# Editing a minibinder against a plant serine/threonine-protein phosphatase

Target, a flowering-plant serine/threonine-protein phosphatase sequence: DYLFLGDYVDRGQHSLETMSLLLALKVEYPQNVHLIRGNHEAADINALFGFRIECIERMGERDGIWTWHRMNRLFNWLPLAALIEKKIICMHGGIGRSINHVEQIENLQRPITMEAGSVVLMDLLWV

Starting binder, 65 residues: MTYAEFRASVRRKARKLVRENLPEIARDIESGQNRIRALGTDAEPYQIEVDEFGSHLIDWLERQR

A model of the two together, with the target as the first chain:
């Protein structure tokens, strides 16, 4: 199994290649590739920090904006944490005071936008 | 075409791309390691988004070569 811990976009000039390869891995090995959501997998953040511009510049305005929207729709579905061997919890940010039980993470309904997010969501992505 | 036929076609494209660009990761996965569980309710719409948008991005990436 492979676990990826977020921030796939906004990490240089090749976010589109990164996501294309990660999605190819997920398509081929859906049970063995795990993509965890980071704080840059949110529309407001990746619009501000360069991913939206990357899409537009490399694909043109119409196709780039479509891709940016489609990508963020996918990001709203990404899992927020993972367990390794039922023992080790992995997440992008951290466990803040709002998180006391794994069920709090499991009970978050996806898809999740940042606007609909809770304190639990903010801790997982930013702490 | 059926969704199953669509998914099979996307998987063939993904397999080619993965084996050409990430052969070591492909070999590691195929040796059988199943120790990670993503937390939360997985839903069929997530996999559909992966398949459909993934197909689009795979096609885009192939055009860049």
């Amino acid at each position: 199994d492979y676990l990826f811990l977020g921030d796939y976009v906004d990490r240089g000039q090749h976010s589109l290649e990164t996501m294309s390869l990660l999605l190819a891995l997920k398509v081929e090995y859906p049970q063995n590739v795990h993509l965890i959501r980071g704080n840059h997998e949110a529309a407001d953040i990746n619009a501000l920090f360069g991913f939206r511009i990357e899409c537009i510049e490399r694909m043109g305005e119409r196709d780039g904006i479509w891709t940016w929207h489609r990508m963020n729709r996918l990001f709203n579905w990404l899992p927020l944490a993972a367990l390794i061997e039922k023992k080790i919890i992995c997440m992008h940010g951290g466990i803040g005071r709002s998180i006391n039980h794994v069920e709090q993470i499991e009970n978050l309904q996806r898809p999740i936008t940042m606007e609909a997010g809770s304190v639990v969501l903010m801790d997982l992505l930013w702490v | 075409m059926t969704y199953a036929e669509f998914r099979a076609s996307v998987r063939r494209k993904a397999r080619k791309l993965v084996r050409e660009n990430l052969p070591e990761i492909a070999r590691d996965i195929e040796s059988g390691q199943n120790r990670i569980r993503a937390l939360g309710t997985d839903a069929e719409p997530y996999q559909i988004e992966v398949d459909e948008f993934g197909s689009h991005l795979i096609d885009w990436l192939e055009r860049q070569r």

The structures and binding effects described here were all computed, and none was measured.

The binder's first two helices lay along target Leu21 to Tyr29, and its strand paired with target Ala81 to Leu83. Its third helix crossed a largely hydrophobic surface running from target Trp77 past Met71 and Trp66 to Leu16. Each round edited the template, meaning the best binder so far.

## Round 1

Pro45Leu + Tyr46Trp altered helix 3, where both residues touched target Trp77 and the tyrosine also reached target Lys26, Leu74, Leu78 and Pro79. In this binder, the edits reduced predicted binding.

Both replacements kept their partners, although binder Glu49 stopped packing against target Arg73. The contacts did not clearly explain the decline.

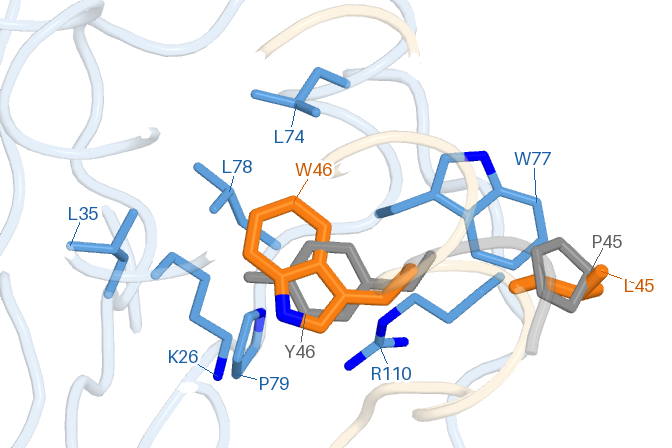
Pro45Leu + Tyr46Trp near target Lys26 and Trp77, with old side chains gray, new ones orange and target residues blue. These views use one predicted model apiece and draw its polar contacts as dashes; the discussion ignores those that don't recur across predictions.

## Round 2

Pro23Ser + Gln33Lys + Tyr46Glu + Trp60Phe replaced two residues with little or no contact, the same tyrosine, and a tryptophan spanning target Leu16, Glu17, Arg58 and Met59. Afterward, the binder was predicted to hold on more loosely than the template.

Binder Glu46 formed a salt bridge with target Arg110 but packed only against Trp77, while binder Phe60 reached only target Leu16 and Met59. Lost aromatic surface probably outweighed the new charge pair.

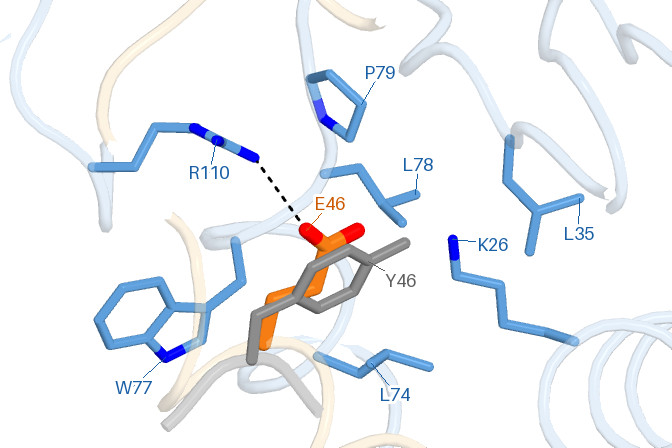
Tyr46Glu beside target Trp77 and Arg110.

## Round 3

Asn34Arg + His56Phe changed a loop residue grazing target Gln31 and a helix 3 residue resting on target Trp66. What followed was an enhancement of predicted binding, and this variant became the template.

Binder Arg34 hydrogen-bonded to target Gln31, and the phenylalanine covered target Met59, Trp66 and Thr67. A nonpolar ring plausibly suited that patch, though either edit could have helped.

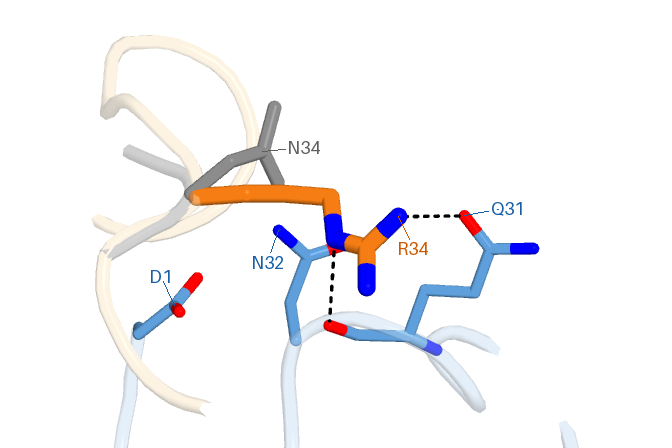
Asn34Arg beside target Asp1, Gln31 and Asn32.

## Round 4

Asp28Glu + Leu57His replaced a helix 2 aspartate hydrogen-bonded to target Tyr2 and a helix 3 leucine against target Met19 and Ser20. Under these edits, the modelled interface became much weaker.

The binder could not be placed reliably, leaving its contacts unknown. A polar ring may have fitted poorly in the leucine's hydrophobic site.

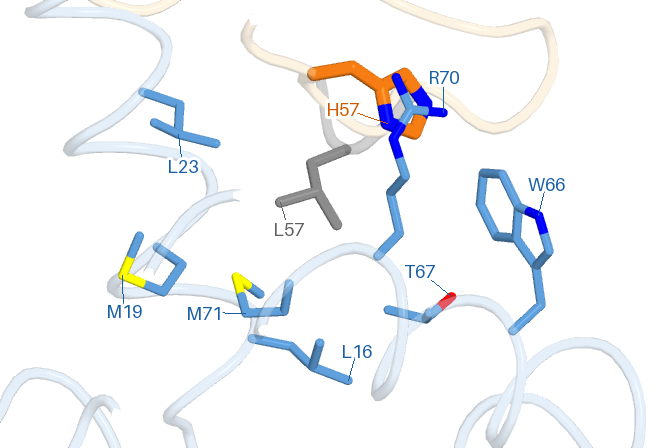
Leu57His, overlaid on the template's pose, near target Met19, Leu23 and Met71.

## Round 5

In Phe6Leu + Leu39Phe + Pro45Arg + Leu61Phe, position 6 had no steady contact, strand position 39 lay among target Leu83, Val102 and Ile105, 45 touched target Trp77, and 61 met target Glu17, Ser20 and Leu21. The variant showed improved predicted binding and became the template.

Those contacts persisted. Binder Phe39 added a backbone hydrogen bond with target Leu80, and binder Thr41 and Asp42 engaged target Trp77. The larger side chain may have seated the strand and following loop better, but no edit was isolated.

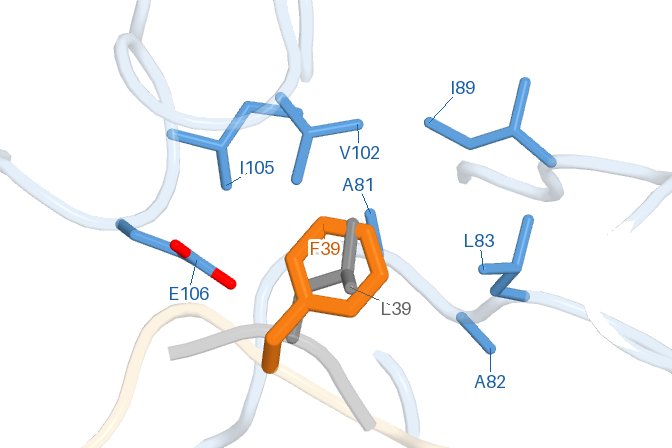
Leu39Phe among target Leu83, Val102 and Ile105.

## Round 6

Arg34Leu + Thr41Phe + Asp42Ile + Trp60His replaced loop residues touching target Gln31, Pro79 and Trp77, along with the helix 3 tryptophan. Applied to the template, the edits strongly disfavored predicted binding.

Hydrogen bonds to target Gln31 and Trp77 disappeared, and binder His60 touched only target Met59. New packing by binder Leu34 against target Ile84 and Glu85 apparently could not compensate.

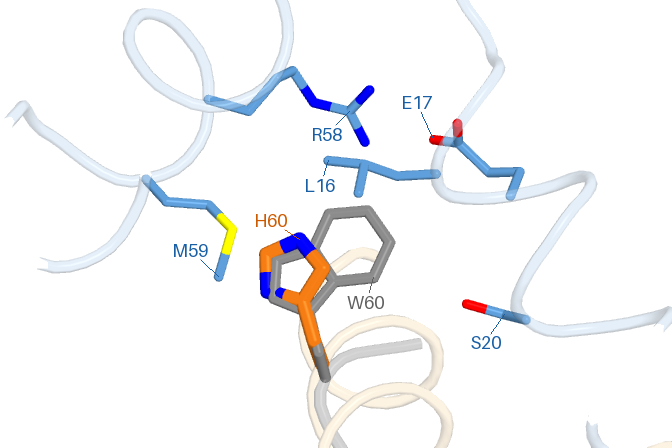
Trp60His beside target Leu16, Arg58 and Met59.

## Round 7

Ile25Val + Tyr46Ile + Phe53Gln altered residues lying, respectively, against target Tyr2 and Leu25, the Trp77 patch, and Thr67, Arg70 and Met71. In this binder, the combination reduced predicted binding.

The valine kept its partners, but binder Ile46 reached only target Trp77, and the glutamine put a polar amide against target Leu23 and Met71. Removing two aromatic rings probably weakened packing.

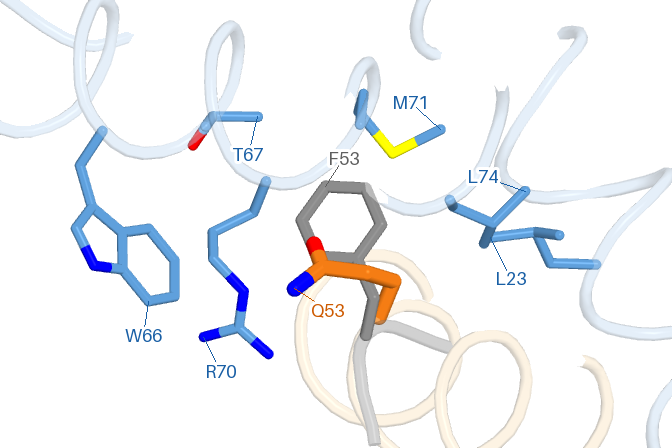
Phe53Gln among target Leu23, Arg70 and Met71.

## Round 8

Arg11Lys + Phe53Tyr + Phe56Pro changed a helix 1 arginine paired with target Glu28 and two rings flanking target Thr67. Afterward, the modelled binder held on far more loosely than the template.

The lysine preserved the salt bridge and the tyrosine remained packed, but the proline only grazed target Trp66. Lacking a backbone amide hydrogen, it may also have disturbed helix 3.

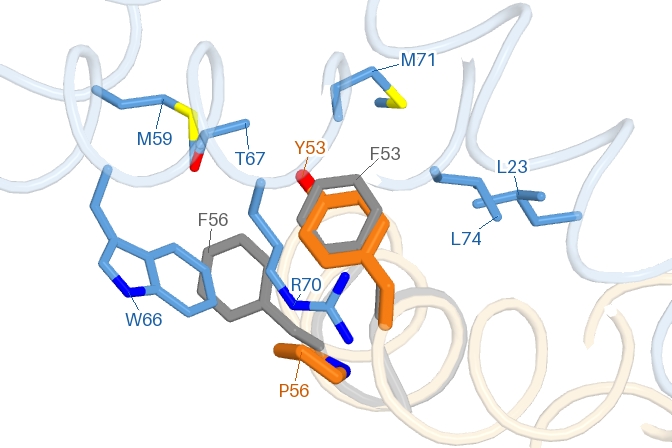
Phe53Tyr + Phe56Pro near target Met59, Trp66 and Met71.

## Round 9

Arg11Tyr + Glu30Arg + Ile36Leu + Leu57Gly changed residues contacting target Glu28, Tyr29, His34 and Met19, respectively. The predicted consequence was impaired binding.

Binder Leu36 gained target Ile84, and position 30 no longer put a like charge near target Glu28. However, position 11 lost its salt bridge, 30 its hydrogen bond, and 57 all side-chain packing, which together probably cost more.

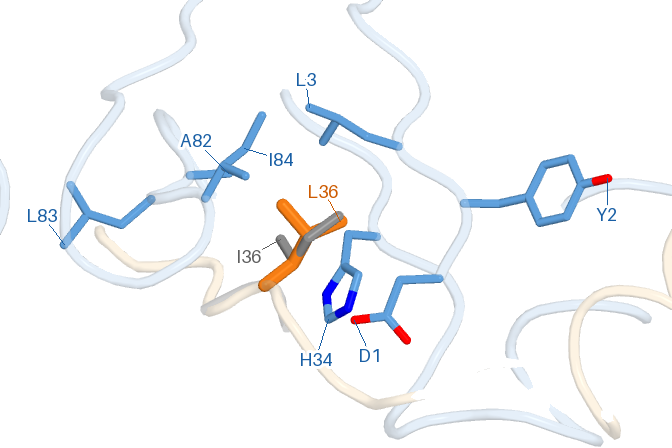
Ile36Leu beside target Asp1, His34 and Ile84.

## Round 10

Leu17Glu + Ile25Leu + Glu52Met replaced hydrophobic contacts with target Leu21, Tyr2 and Leu25, and a salt bridge to target Arg73. Under these edits, the computed interface became much weaker.

Position 25 kept its partners, but the new glutamate met target Ala24 instead of Leu21, and the methionine scarcely reached the target. Charging a hydrophobic contact while removing a charge pair was probably costly.

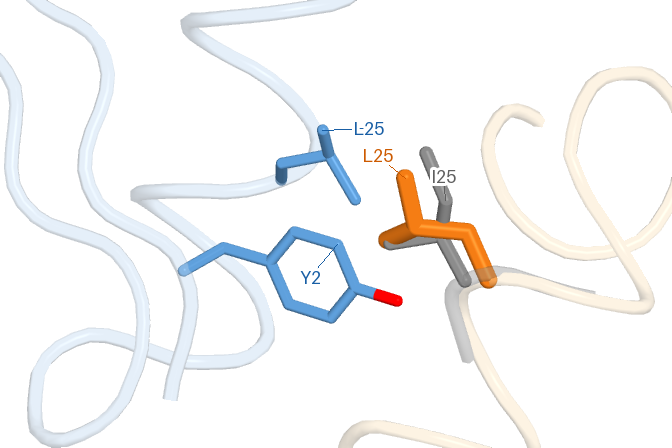
Binder Ile25Leu beside target Tyr2 and Leu25.

## Round 11

Ala14Glu + Ile36Ala altered a helix 1 alanine against target Ala24 and Val27 and a strand isoleucine against target Asp1 and His34. The variant showed greatly reduced predicted binding.

Binder Glu14 sat close to target Glu28, while binder Ala36 made only backbone hydrogen bonds. Charge repulsion and lost packing could both have contributed.

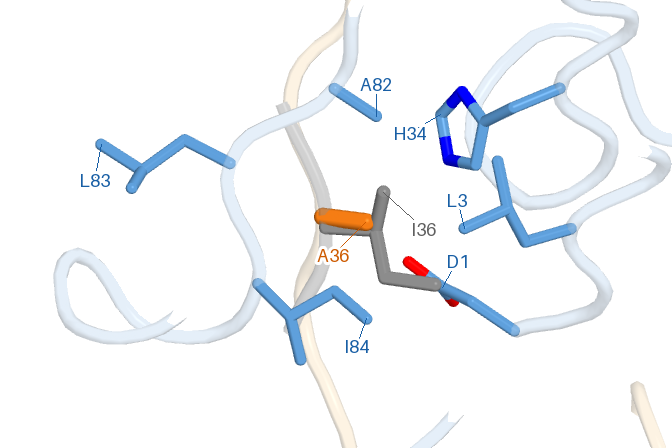
Ile36Ala near target Asp1, Leu3 and His34.

## Round 12

Arg7Leu + Tyr46Asp + Val50Leu + Leu57Thr changed an arginine bonded to the backbone of target Val27 and helix 3 residues covering target Trp77, Lys26 and Met19. Applied to the template, the set strongly disfavored predicted binding.

The binder shifted, leaving positions 7, 46 and 50 without steady contacts, and the threonine touched only target Ser20. Helix 3 had probably lost too much hydrophobic anchoring.

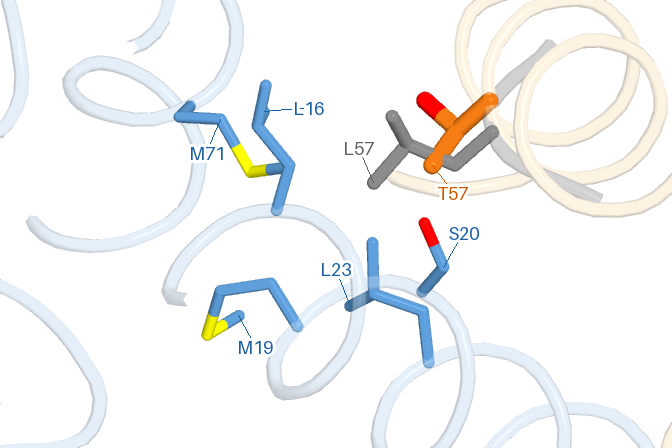
Leu57Thr near target Met19, Ser20 and Met71.

## Round 13

Asn21Glu + Asp28Glu + Gln33Arg replaced residues that, respectively, touched target Leu21, hydrogen-bonded to target Tyr2 and brushed target Asp1. In this binder, the edits boosted predicted binding and were carried forward.

Both glutamates kept the earlier contacts, and binder Arg33 formed a salt bridge with target Glu85, a plausible source of the gain. Tolerance of Asp28Glu here suggested that Leu57His had been the problem in round 4.

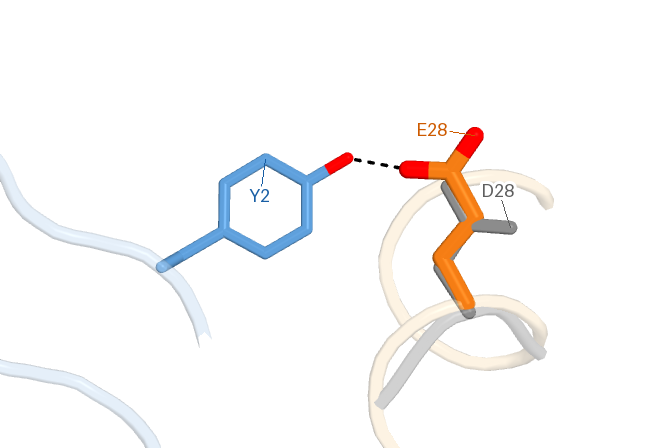
Asp28Glu beside target Tyr2.

## Round 14

Val10Asp + Leu17Phe + Ile25Thr changed nonpolar residues facing target Val27, Leu21 and Leu25, respectively. Afterward, the binder was expected to hold on far more loosely than the template.

The phenylalanine added target Ala24, but the aspartate made scant contact, and the threonine brought a hydroxyl into a hydrophobic site. Increased polarity was a likely cause.

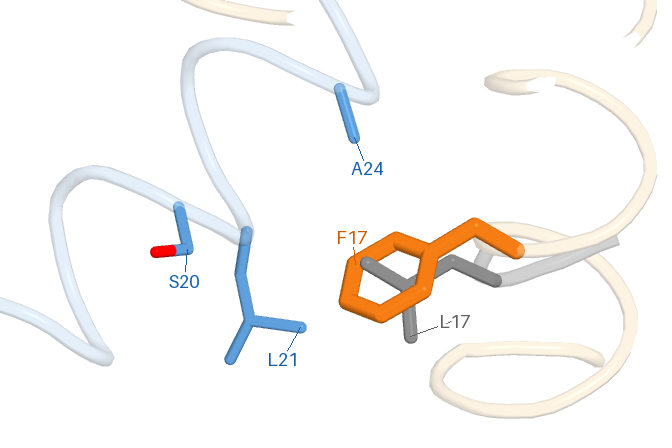
Leu17Phe beside target Ser20, Leu21 and Ala24.

## Round 15

Ala14Pro + Glu49Asp replaced the alanine against target Ala24 and Val27 and a glutamate bridging target Arg70 and Arg73. What followed was severe impairment of predicted binding.

No dependable model of the complex emerged. Proline may have distorted helix 1, although the shorter acid could also have mattered.

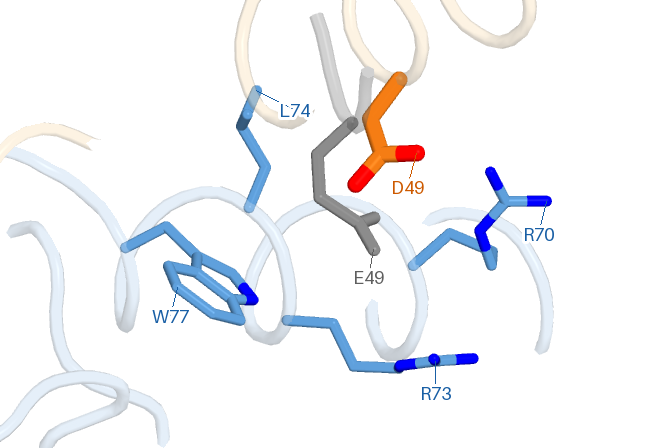
Glu49Asp near target Arg70, Arg73 and Trp77.

## Round 16

Glu21Gln + Leu22Pro + Glu28Asp + Glu30Asn altered a stretch touching target Leu21, Leu25, Tyr2 and Tyr29. Under these edits, the predicted interface became much weaker.

Binder positions 21 and 28 kept their partners, but the proline lost contact and the asparagine hardly reached target Tyr29. Lost packing, perhaps with a reshaped turn between helices 1 and 2, offered an explanation.

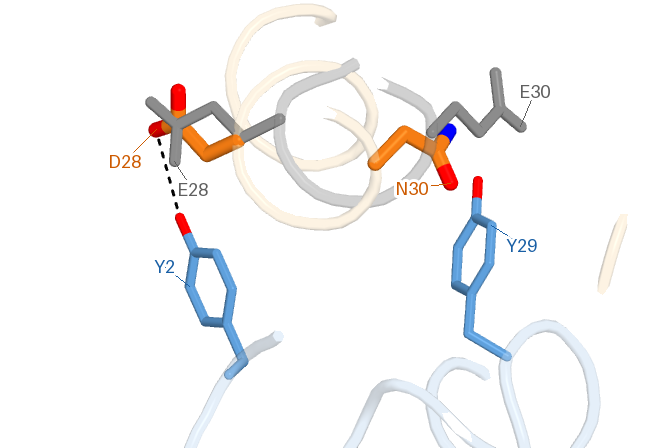
Binder Glu28Asp + Glu30Asn beside target Tyr2 and Tyr29.

## Round 17

Arg45Lys + Asp51Tyr + Glu52Thr + Phe56Tyr changed helix 3 residues that, respectively, touched target Trp77, grazed Val27, paired with Arg70 and covered Trp66. The variant showed reduced predicted binding.

Binder Tyr51 packed against target Val27, and binder Tyr56 hydrogen-bonded to target Thr67. These gains may not have offset the salt bridges lost at binder positions 52 and 11.

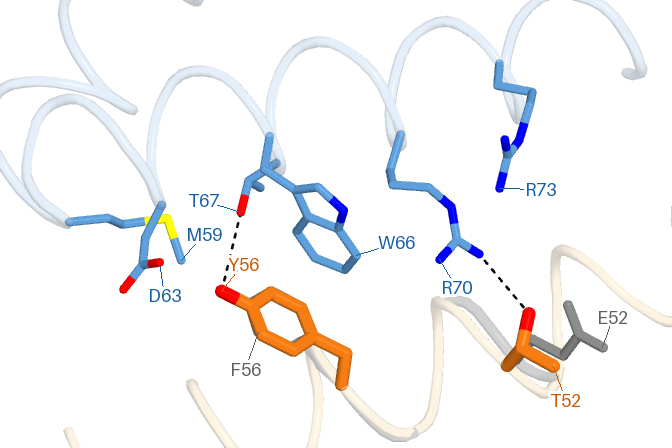
Glu52Thr + Phe56Tyr near target Trp66, Thr67 and Arg70.

## Round 18

Glu21Gln + Glu49Asp + Leu57Asp revisited contacts with target Leu21, the Arg70 and Arg73 pair, and Met19 and Met71. Applied to the template, the edits strongly disfavored computed binding.

Binder Asp49 kept both salt bridges, whereas binder Asp57 hydrogen-bonded to target Ser20 and lost both methionines. Placing a charge in that hydrophobic site was the likeliest penalty.

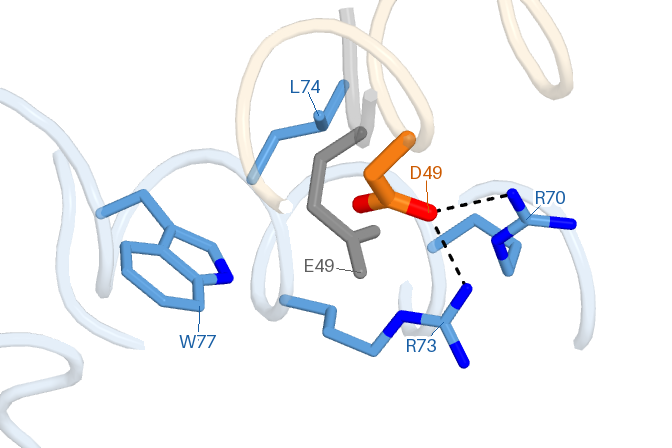
Glu49Asp beside target Arg70, Arg73 and Leu74.

## Round 19

Arg15Ala + Leu22Asp + Arg33His + Ala38Leu replaced arginines paired with target Glu28 and Glu85, a leucine against target Leu21 and Leu25, and an alanine on target Pro79. In this binder, the edits sharply reduced predicted binding.

Both salt bridges vanished, as did the packing at position 22. Binder Leu38 additionally reached target His34 and Ala82, apparently too little compensation.

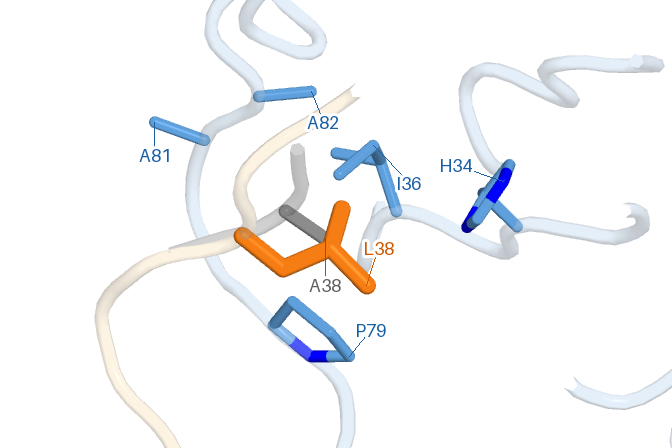
Ala38Leu beside target His34, Pro79 and Ala82.

## What the target wants from a binder

The best design came from round 13 and was predicted to bind far better than the start. It carried Phe6Leu + Asn21Glu + Asp28Glu + Gln33Arg + Asn34Arg + Leu39Phe + Pro45Arg + His56Phe + Leu61Phe.

Final binder: MTYAELRASVRRKARKLVREELPEIAREIESGRRRIRAFGTDAERYQIEVDEFGSFLIDWFERQR

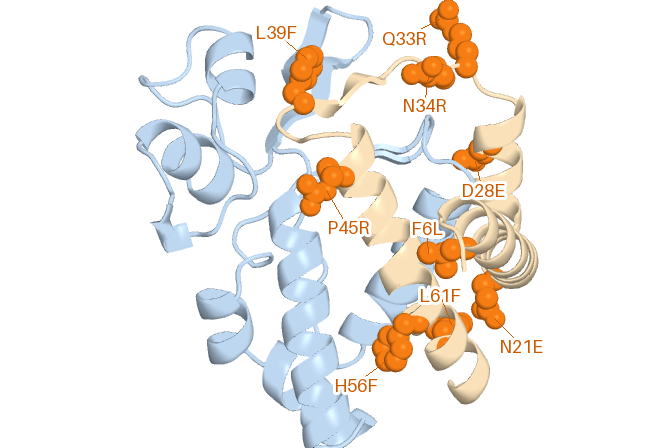
The final complex, with the target pale blue, the binder pale orange and side chains differing from the start as orange spheres.

Because edits always came in groups, preferences at single positions remain inferences. The predictions favored a broad hydrophobic face on binder helix 3: Tyr46 at the target's Trp77 patch, Phe53 and Phe56 around its Trp66, Leu57 against its Met19 and Met71, and Trp60 and Phe61 near its Leu16 and Leu21. On the binder's strand, they favored backbone pairing supported by bulky, nonpolar Ile36 and Phe39. Along the first two helices, they favored a small Ala14 amid nonpolar Val10, Leu17, Leu22 and Ile25.

Around these contacts, the predictions favored complementary polar groups: binder Arg11 and Arg15 for target Glu28, binder Arg33 and Arg34 for target Glu85 and Gln31, and binder Glu49 and Glu52 for target Arg70 and, through Glu49, target Arg73. They disfavored designs that shrank the aromatic anchors, put polar groups at hydrophobic positions, especially 57, gave up salt bridges, or introduced proline at binder positions 14, 22 or 56.